User: How does this starting nanobody sit on its target, a RidA family protein from Alphaproteobacteria?

Target: MHRKIRPAELRTNPNYSHGIEVAPGNRFLAVAGQTGQRPDGSVPDGIAAQADLAWANVLTVLRETGMGPEHIVHYTSYIVSGVDTGPYDEARLRHLGAARPASTKIIVAGLARPELLCEVQAFAAAPVGTEEPVV

Nanobody: EVQLVESGGGLVQAGGSLRLFCAASGFPLDFYDVAWLRQAPGKRREWVALISTGGSTQYADSVKDRFTISRDNAKNTVSLQMNSLKPEDTAIYFCARASKFRANLWGQGTQVTVSS

Here is the predicted structure of the unmutated complex.
């Protein structure tokens, strides 16, 4: 696992680490911003459904490379101004499980499409050579 | 912490049944393929079954029609129902989190012993 950095000099927050240190010998994955879009481009109503789908899309990209939420180093949350952040926070914690990466949360005026309420971008890393064939 | 834990192993007579469970903690299991593998003493580890994120299932020929893999997303578990057990099914059974037939997280295993 990557080293979690939580200096005693900084305010403790149980929802994230102040840093995540990645050692040499890791492969890196940049996860493009994921929104609450389905594969056909449709967008569900409301922040709860959109946040659930945005985080599911992040996990889908991780899964493609044999990674899980424990491999996330840093993610940035973009939430449209005026949106209730509570359901977003619930979806995030559910998908992260026990993972506590470094985190940035930003309130924005809008996203690329007016119906989008949130977006998540992430960076992940995993040790090379740790996957094994099952067949 | 992120882990898989197998349970449900034990001693059973040939022709009997067992149900194995794979419980995930620290991550949502329904976002991953899950495989069962087994390793008999002195043998290489062999694939047994896989269930995809979409629910499709695949089985090794040696267990087809006798074993059924299923998931319970509400409990964050996958199970393996093993019917018509044979002495050749004796092994340590492992579950694994996988993607594209490659495992990236393993449980510690549960022993299944089938007596004749």
């Amino acid at each position: 696992m990557h080293r979690k950095i939580r200096p005693a000099e900084l305010r403790t927050n149980p929802n994230y680490s102040h840093g995540i240190e990645v050692a040499p010998g890791n492969r890196f994955l940049a996860v493009a911003g994921q929104t609450g879009q389905r594969p056909d481009g449709s967008v569900p109503d409301g922040i709860a459904a959109q946040a659930d789908l945005a985080w599911a899309n992040v996990l889908t990209v991780l899964r493609e490379t044999g990674m899980g939420p424990e491999h996330i180093v840093h993610y940035t949350s973009y939430i449209v101004s005026g949106v209730d952040t509570g359901p977003y926070d619930e979806a995030r914690l559910r998908h992260l499980g026990a993972a506590r990466p470094a985190s940035t949360k930003i309130i924005v005026a809008g996203l690329a499409r007016p119906e989008l309420l949130c977006e998540v971008q992430a960076f992940a890393a995993a040790p090379v050579g740790t996957e094994e064939p099952v067949v | 912490e992120v882990q898989l834990v197998e349970s449900g192993g034990g001693l059973v007579q040939a022709g009997g049944s067992l149900r194995l469970f794979c419980a995930a903690s620290g991550f949502p299991l329904d976002f991953y393929d899950v495989a069962w593998l087994r390793q008999a003493p002195g043998k290489r580890r062999e694939w047994v079954a896989l269930i995809s994120t979409g629910g499709s299932t695949q089985y090794a020929d040696s267990v087809k029609d006798r074993f059924t893999i299923s998931r319970d997303n509400a409990k964050n578990t996958v199970s393996l129902q093993m019917n018509s057990l044979k002495p050749e099914d004796t092994a340590i059974y492992f579950c694994a989190r996988a993607s594209k037939f490659r495992a990236n997280l393993w449980g510690q295993g549960t022993q299944v012993t089938v007596s004749s």

Model: With each chain numbered sequentially, CDR1 lies against the target's helices around Leu59, Arg63 and His95. CDR3 reaches the target's Glu64 and Glu70 and, with several framework residues, runs along its tail from Glu131 to Val135. All structures and effects here come from computation, not measurement. Each mutant is compared with the template, the best design so far.

User: The binder's Gly26 makes a backbone hydrogen bond with the target's Ala98. Up, down, or flat: binding after G26N?

Model: Down sharply, in the prediction. No reliable binding arrangement emerges. The loop may depend on glycine's small size or backbone freedom.

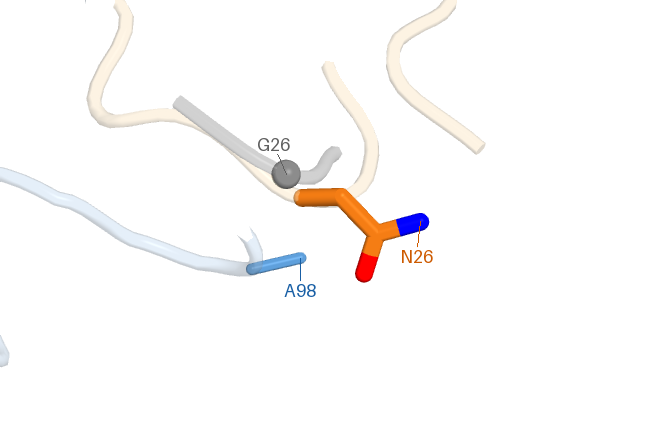
G26N beside the target's Ala98, with the old side chain gray, the new one orange and target residues blue. Throughout, dashed lines are the polar contacts of just the one model drawn; the text goes by what most predictions agree on, which may be fewer bonds.

User: What does G26D, at that same backbone contact, do to affinity?

Model: It greatly lowers predicted affinity, again leaving the placement uncertain. Both neutral asparagine and charged aspartate fare badly, so losing glycine probably matters more than charge.

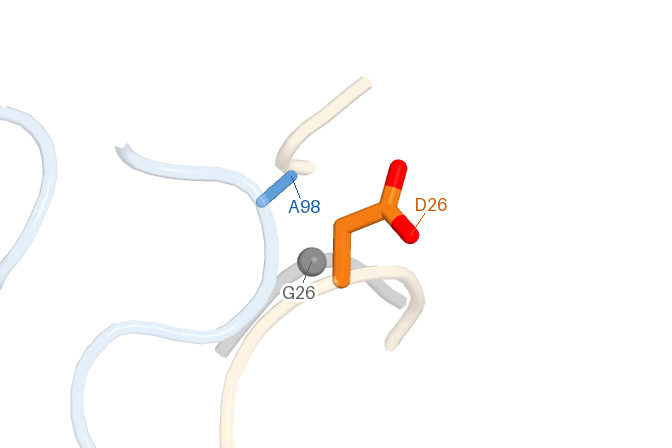
G26D near the target's Ala98.

User: Phe101 in CDR3 rests on the target's Val134 and Val135, with a backbone hydrogen bond to Val134. Does F101W reduce the binder's hold?

Model: No, the predicted hold becomes much firmer, and this becomes the template. Tryptophan keeps those contacts, and its larger ring probably covers the valines better. The gain comes despite the binder's Asn104 losing a hydrogen bond to the target's Gly66.

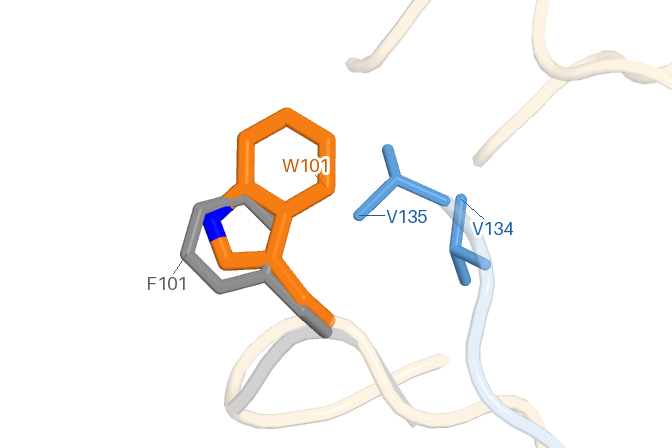
F101W with the target's Val134 and Val135.

User: The binder's Lys100 forms a salt bridge with the target's Glu64. Tell me if K100N compromises binding.

Model: No, predicted binding is about the same, and the template stays. Asparagine only grazes Glu64, so the salt bridge seems to contribute little.

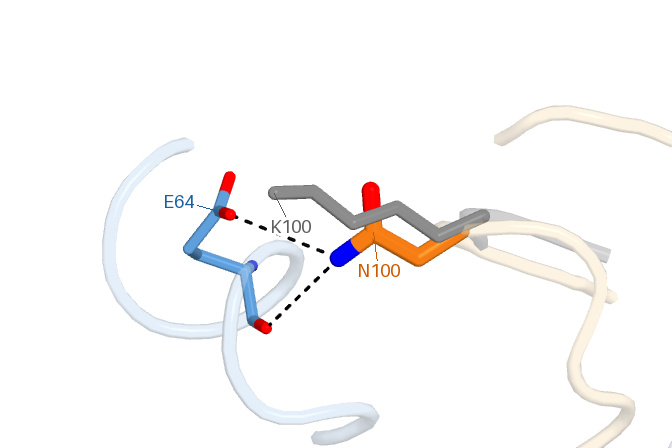
K100N beside the target's Glu64.

User: The binder's Tyr32 touches the target's Arg63 and hydrogen-bonds to its Met67 backbone. In CDR3, Arg97 and Arg102 form salt bridges with the target's Glu70 and Glu131. Up, down, or flat after Y32S, R97Y and R102K?

Model: Far down, as modelled, with no dependable placement. A ring is removed and two charge pairs are altered together, so the cause is unresolved.

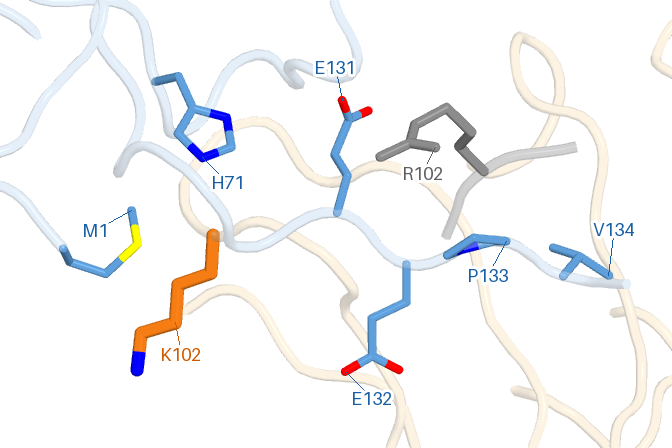
R102K overlaid on the template's pose, near the target's Glu131 and Glu132.

User: In CDR1, Pro28 touches the target's His95, while Phe31 sits against Ala56, Leu59 and His95. The binder's Asn104 meets the target's Gly66. What do P28Y, F31M and N104S do to affinity?

Model: They lower predicted affinity substantially. Tyr28 contacts the target's Arg94 instead, and Ser104 stays on Gly66. Met31 keeps Leu59 and a backbone hydrogen bond to Arg63 but loses Ala56 and His95. The binder's Tyr32 bond and Thr53 contact with Arg63 also go. Poorer coverage of the helices is a plausible cause, though no substitution is isolated.

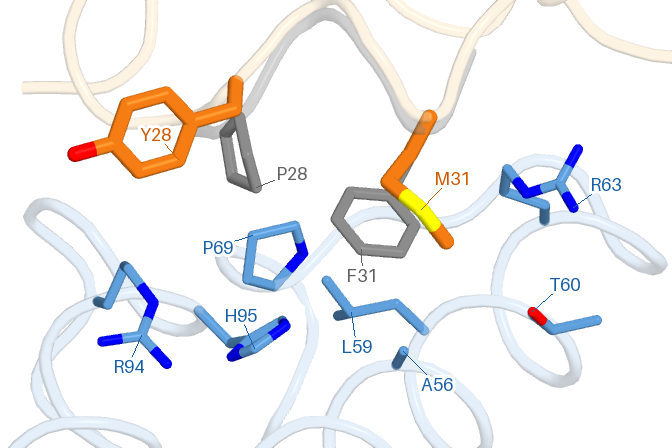
F31M and P28Y near the target's Ala56, Leu59, Arg94 and His95.

User: Back to the binder's Tyr32, on the target's Arg63 and Met67, and the arginines paired with Glu70 and Glu131. Do Y32F, R97I and R102K reduce the hold?

Model: Yes, the predicted hold is greatly reduced, and the arrangement is uncertain. Keeping a ring at 32 is not enough, which casts suspicion on the arginine substitutions.

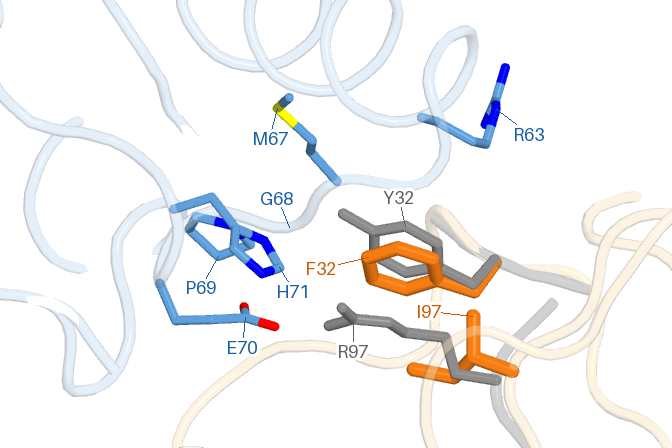
Y32F and R97I overlaid on the template's pose, near the target's Arg63, Met67 and Glu70.

User: The binder's Pro28, Ala35 and Lys100 meet the target's His95, Val134 and Glu64, respectively. Tell me if P28L, A35P and K100N compromise binding.

Model: They don't; they strengthen predicted binding, and all three enter the template. Leu28 spans the target's Arg94 and His95, Pro35 stays on Val134, and Asn100 hydrogen-bonds to Glu64. The binder's Trp106 gains a hydrogen bond to Glu132. K100N alone was neutral, so better nonpolar packing at 28 or 35 may be responsible.

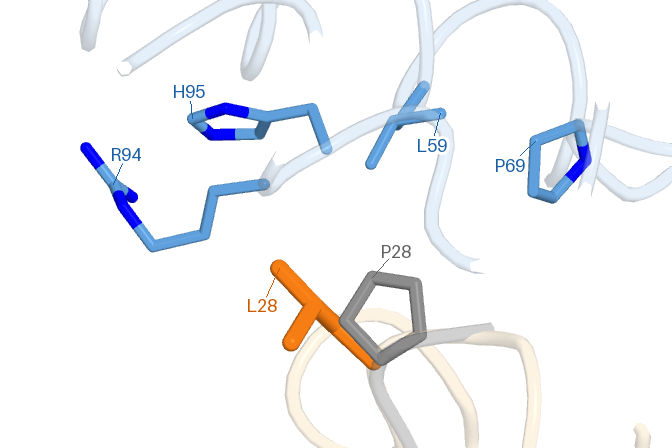
P28L with the target's Arg94 and His95.

User: The binder's Gly26 bonds to the target's Ala98, Ser99 to its Arg63 backbone, and Asn104 touches its Gly66. Up, down, or flat after G26Y, S99D and N104P?

Model: Steeply down in the prediction, with no trustworthy pose. Replacing Gly26 could suffice, given the earlier mutants, so this says little about the other two.

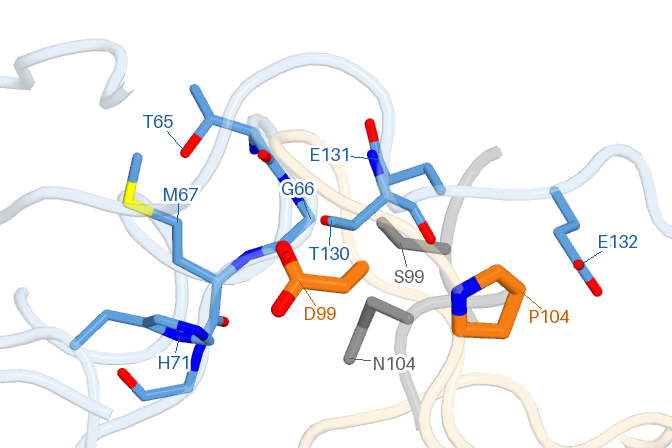
S99D and N104P overlaid on the template's pose, near the target's Gly66 and Met67.

User: The binder's Arg97 pairs with the target's Glu70. What does R97Y alone do to affinity?

Model: It lowers predicted affinity severely, leaving no convincing placement. Tyrosine is uncharged and rigid, so the salt bridge or arginine's fit is probably important. That could also account for both earlier mutants that replaced Arg97.

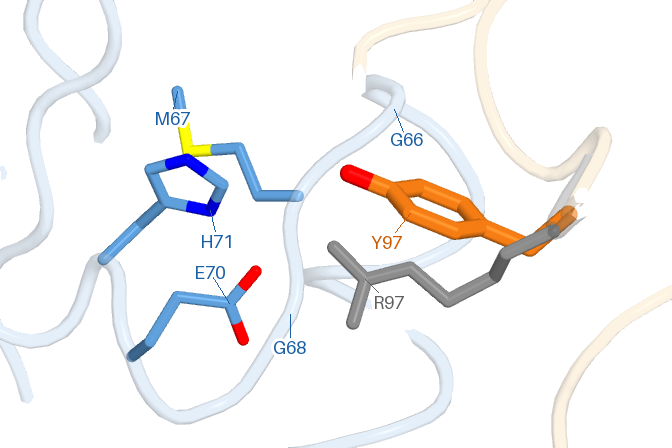
R97Y overlaid on the template's pose, near the target's Glu70.

User: Ala103 in CDR3 shares a backbone hydrogen bond with the target's Glu132. Does A103Y reduce the hold?

Model: Yes, the computed hold is much reduced, and the pose is unreliable. Where two backbones run this close, a bulky ring may not fit.

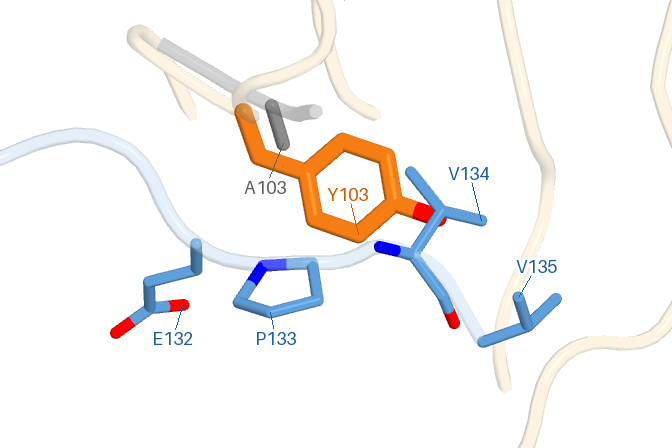
A103Y overlaid on the template's pose, along the target's Glu132 to Val135.

User: The binder's Phe31 sits on the target's Ala56, Leu59 and His95, Asn100 bonds to Glu64, and Trp101 covers Val134 and Val135. Tell me if F31Y, N100K and W101L compromise binding.

Model: Yes, predicted binding is badly compromised. Tyr31 adds a hydrogen bond to His95, Lys100 restores the salt bridge, and the binder's Asn104 regains its bond to Gly66. But Leu101 loses Val135, and the binder's Trp47 loses its contact with Val134. Given the F101W result, thinner packing on the tail likely outweighs the polar gains.

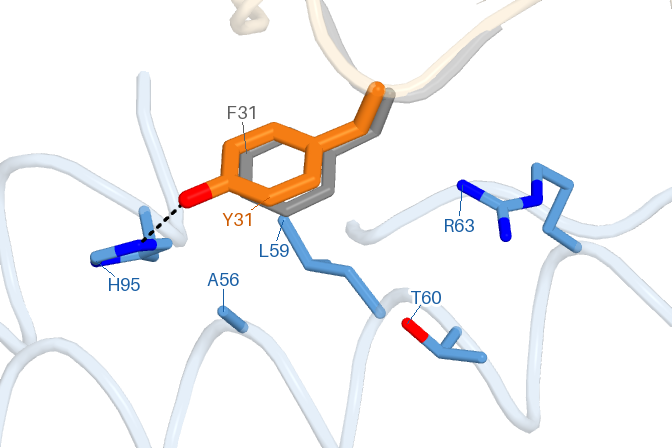
F31Y with the target's Ala56, Leu59 and His95.

User: The binder's Gly26 and Ala103 make backbone bonds to the target's Ala98 and Glu132, and Asn104 touches its Gly66. Up, down, or flat after G26F, A103Q and N104T?

Model: Well down, by prediction, without a credible arrangement. Two positions that seem to favor small residues grow at once, and either could be responsible.

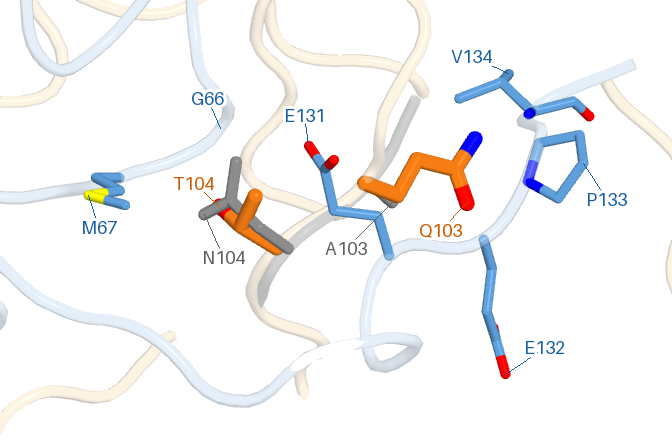
A103Q and N104T overlaid on the template's pose, near the target's Gly66 and Glu132.

User: The binder's Phe27 rests on the target's Pro69, the binder's own Ala98 brushes Val134, and Arg102 pairs with Glu131. What do F27Y, A98G and R102K do to affinity?

Model: They lower expected affinity greatly, and no pose is dependable. These modest changes have no clear explanation in the contacts. R102K appears only in mutants that fare poorly, but never alone.

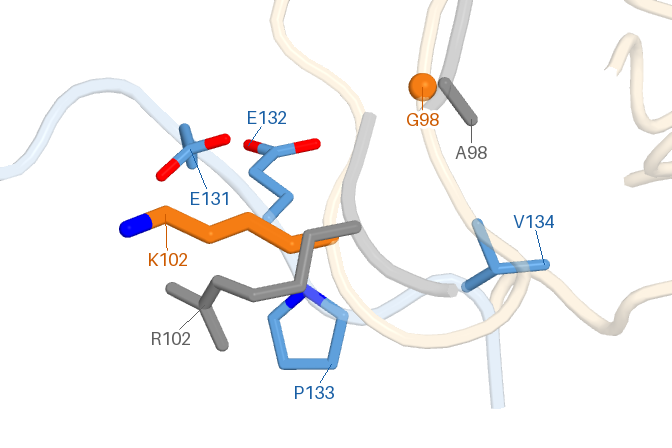
R102K and A98G overlaid on the template's pose, near the target's Glu131 and Val134.

User: The binder's Leu28 lies against the target's Arg94 and His95. Does L28Q reduce the hold?

Model: Yes, the predicted hold is far weaker. Glutamine instead hydrogen-bonds to the target's Ala98 backbone, and CDR1 shifts. The binder's Val2, Gly26 and Phe27 lose their contacts, while Phe31 and Tyr32 gain others around the target's Met67 to Pro69. Leucine's nonpolar packing probably keeps the loop seated.

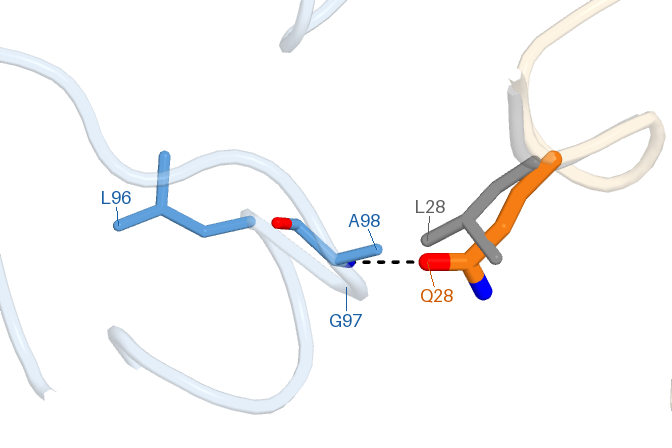
L28Q near the target's Leu96, Gly97 and Ala98, with the old binder overlaid on the new pose.

User: Return to the binder's Gly26 and its backbone bond with the target's Ala98. Tell me if G26K compromises binding.

Model: Yes, predicted binding is compromised, though less than with asparagine or aspartate. Lysine keeps the bond and also leans on Ala98. A side chain can therefore fit, suggesting that glycine's advantage lies in backbone shape.

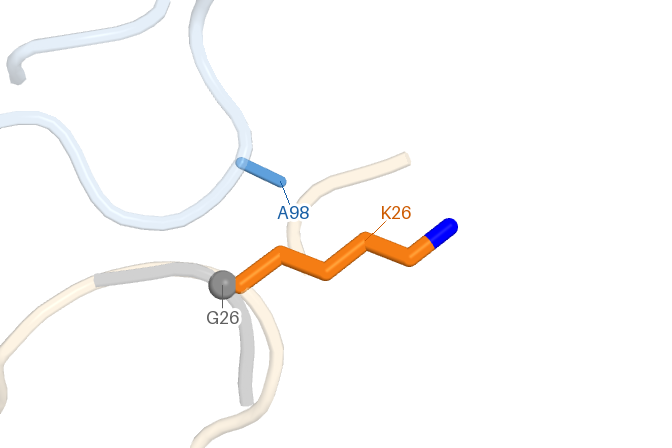
G26K beside the target's Ala98.

User: The binder's Pro35, Ser99 and Asn100 meet the target's Val134, Arg63 and Glu64, respectively. Up, down, or flat after P35Y, S99Q and N100H?

Model: Down heavily in the prediction, with the placement in doubt. Tyr35 might crowd Val134, which several binder residues already surround, but the effects cannot be separated.

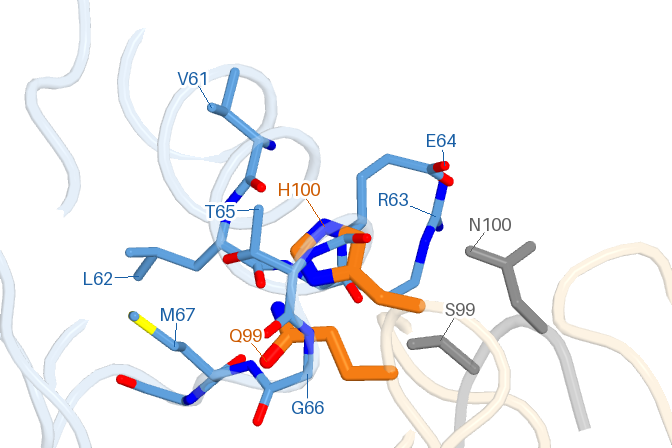
N100H and S99Q overlaid on the template's pose, near the target's Arg63 and Glu64.

User: The binder's Tyr32 and Ser99 both touch the target's Arg63, bonding to the Met67 and Arg63 backbones respectively. Thr57 in CDR2 has no consistent contact. What do Y32F, T57A and S99Y do to affinity?

Model: They raise predicted affinity, and all three enter the template. Both hydrogen bonds go, but Phe32 stays on Arg63, and Tyr99 lies against Arg63 and Glu64, hydrogen-bonding to the latter. Ala57 remains out of steady contact. Broader aromatic packing may explain the gain, though no substitution is tested alone.

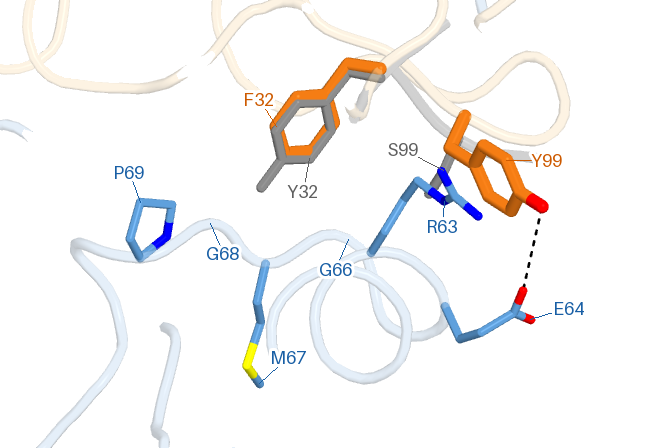
Y32F and S99Y with the target's Arg63, Glu64 and Met67.

User: Which design is best overall?

Model: That one, carrying P28L, Y32F, A35P, T57A, S99Y, K100N and F101W. It has a confidently modelled interface and is predicted to bind far better than the start.

Final design: EVQLVESGGGLVQAGGSLRLFCAASGFLLDFFDVPWLRQAPGKRREWVALISTGGSAQYADSVKDRFTISRDNAKNTVSLQMNSLKPEDTAIYFCARAYNWRANLWGQGTQVTVSS

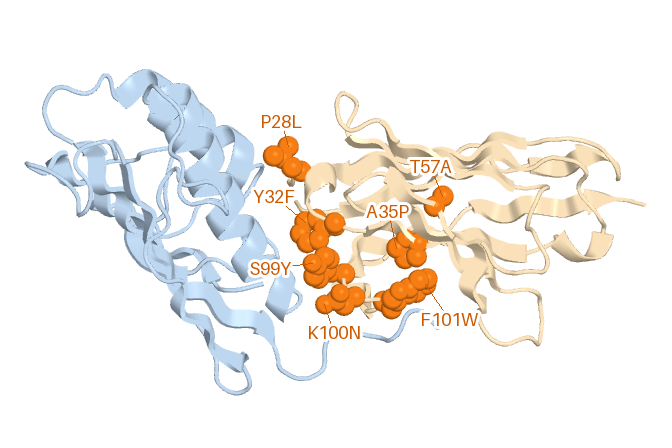
The final complex, with the target pale blue, the binder pale orange and side chains that differ from the start as orange spheres.

User: What does this target want from a binder?

Model: The predictions favor nonpolar coverage of both the tail and the helices. The clearest single gain is tryptophan at binder position 101, over the target's Val134 and Val135, with Pro35, Leu37 and Trp47 alongside. On the helices, they favor the binder's Leu28 against Arg94 and His95 and, on evidence from combined substitutions, Phe31 against Ala56 and Leu59 and rings at 32 and 99 around Arg63.

They also favor keeping the binder's Arg97 paired with the target's Glu70 and, less certainly, Arg102 with Glu131, while a positive charge at 100 is dispensable. Where backbones meet, they favor the binder's Gly26 and Ala103. Avoid replacing that glycine, adding bulk at 103, putting a polar residue like glutamine at 28, or trading packing on the valines for extra polar contacts.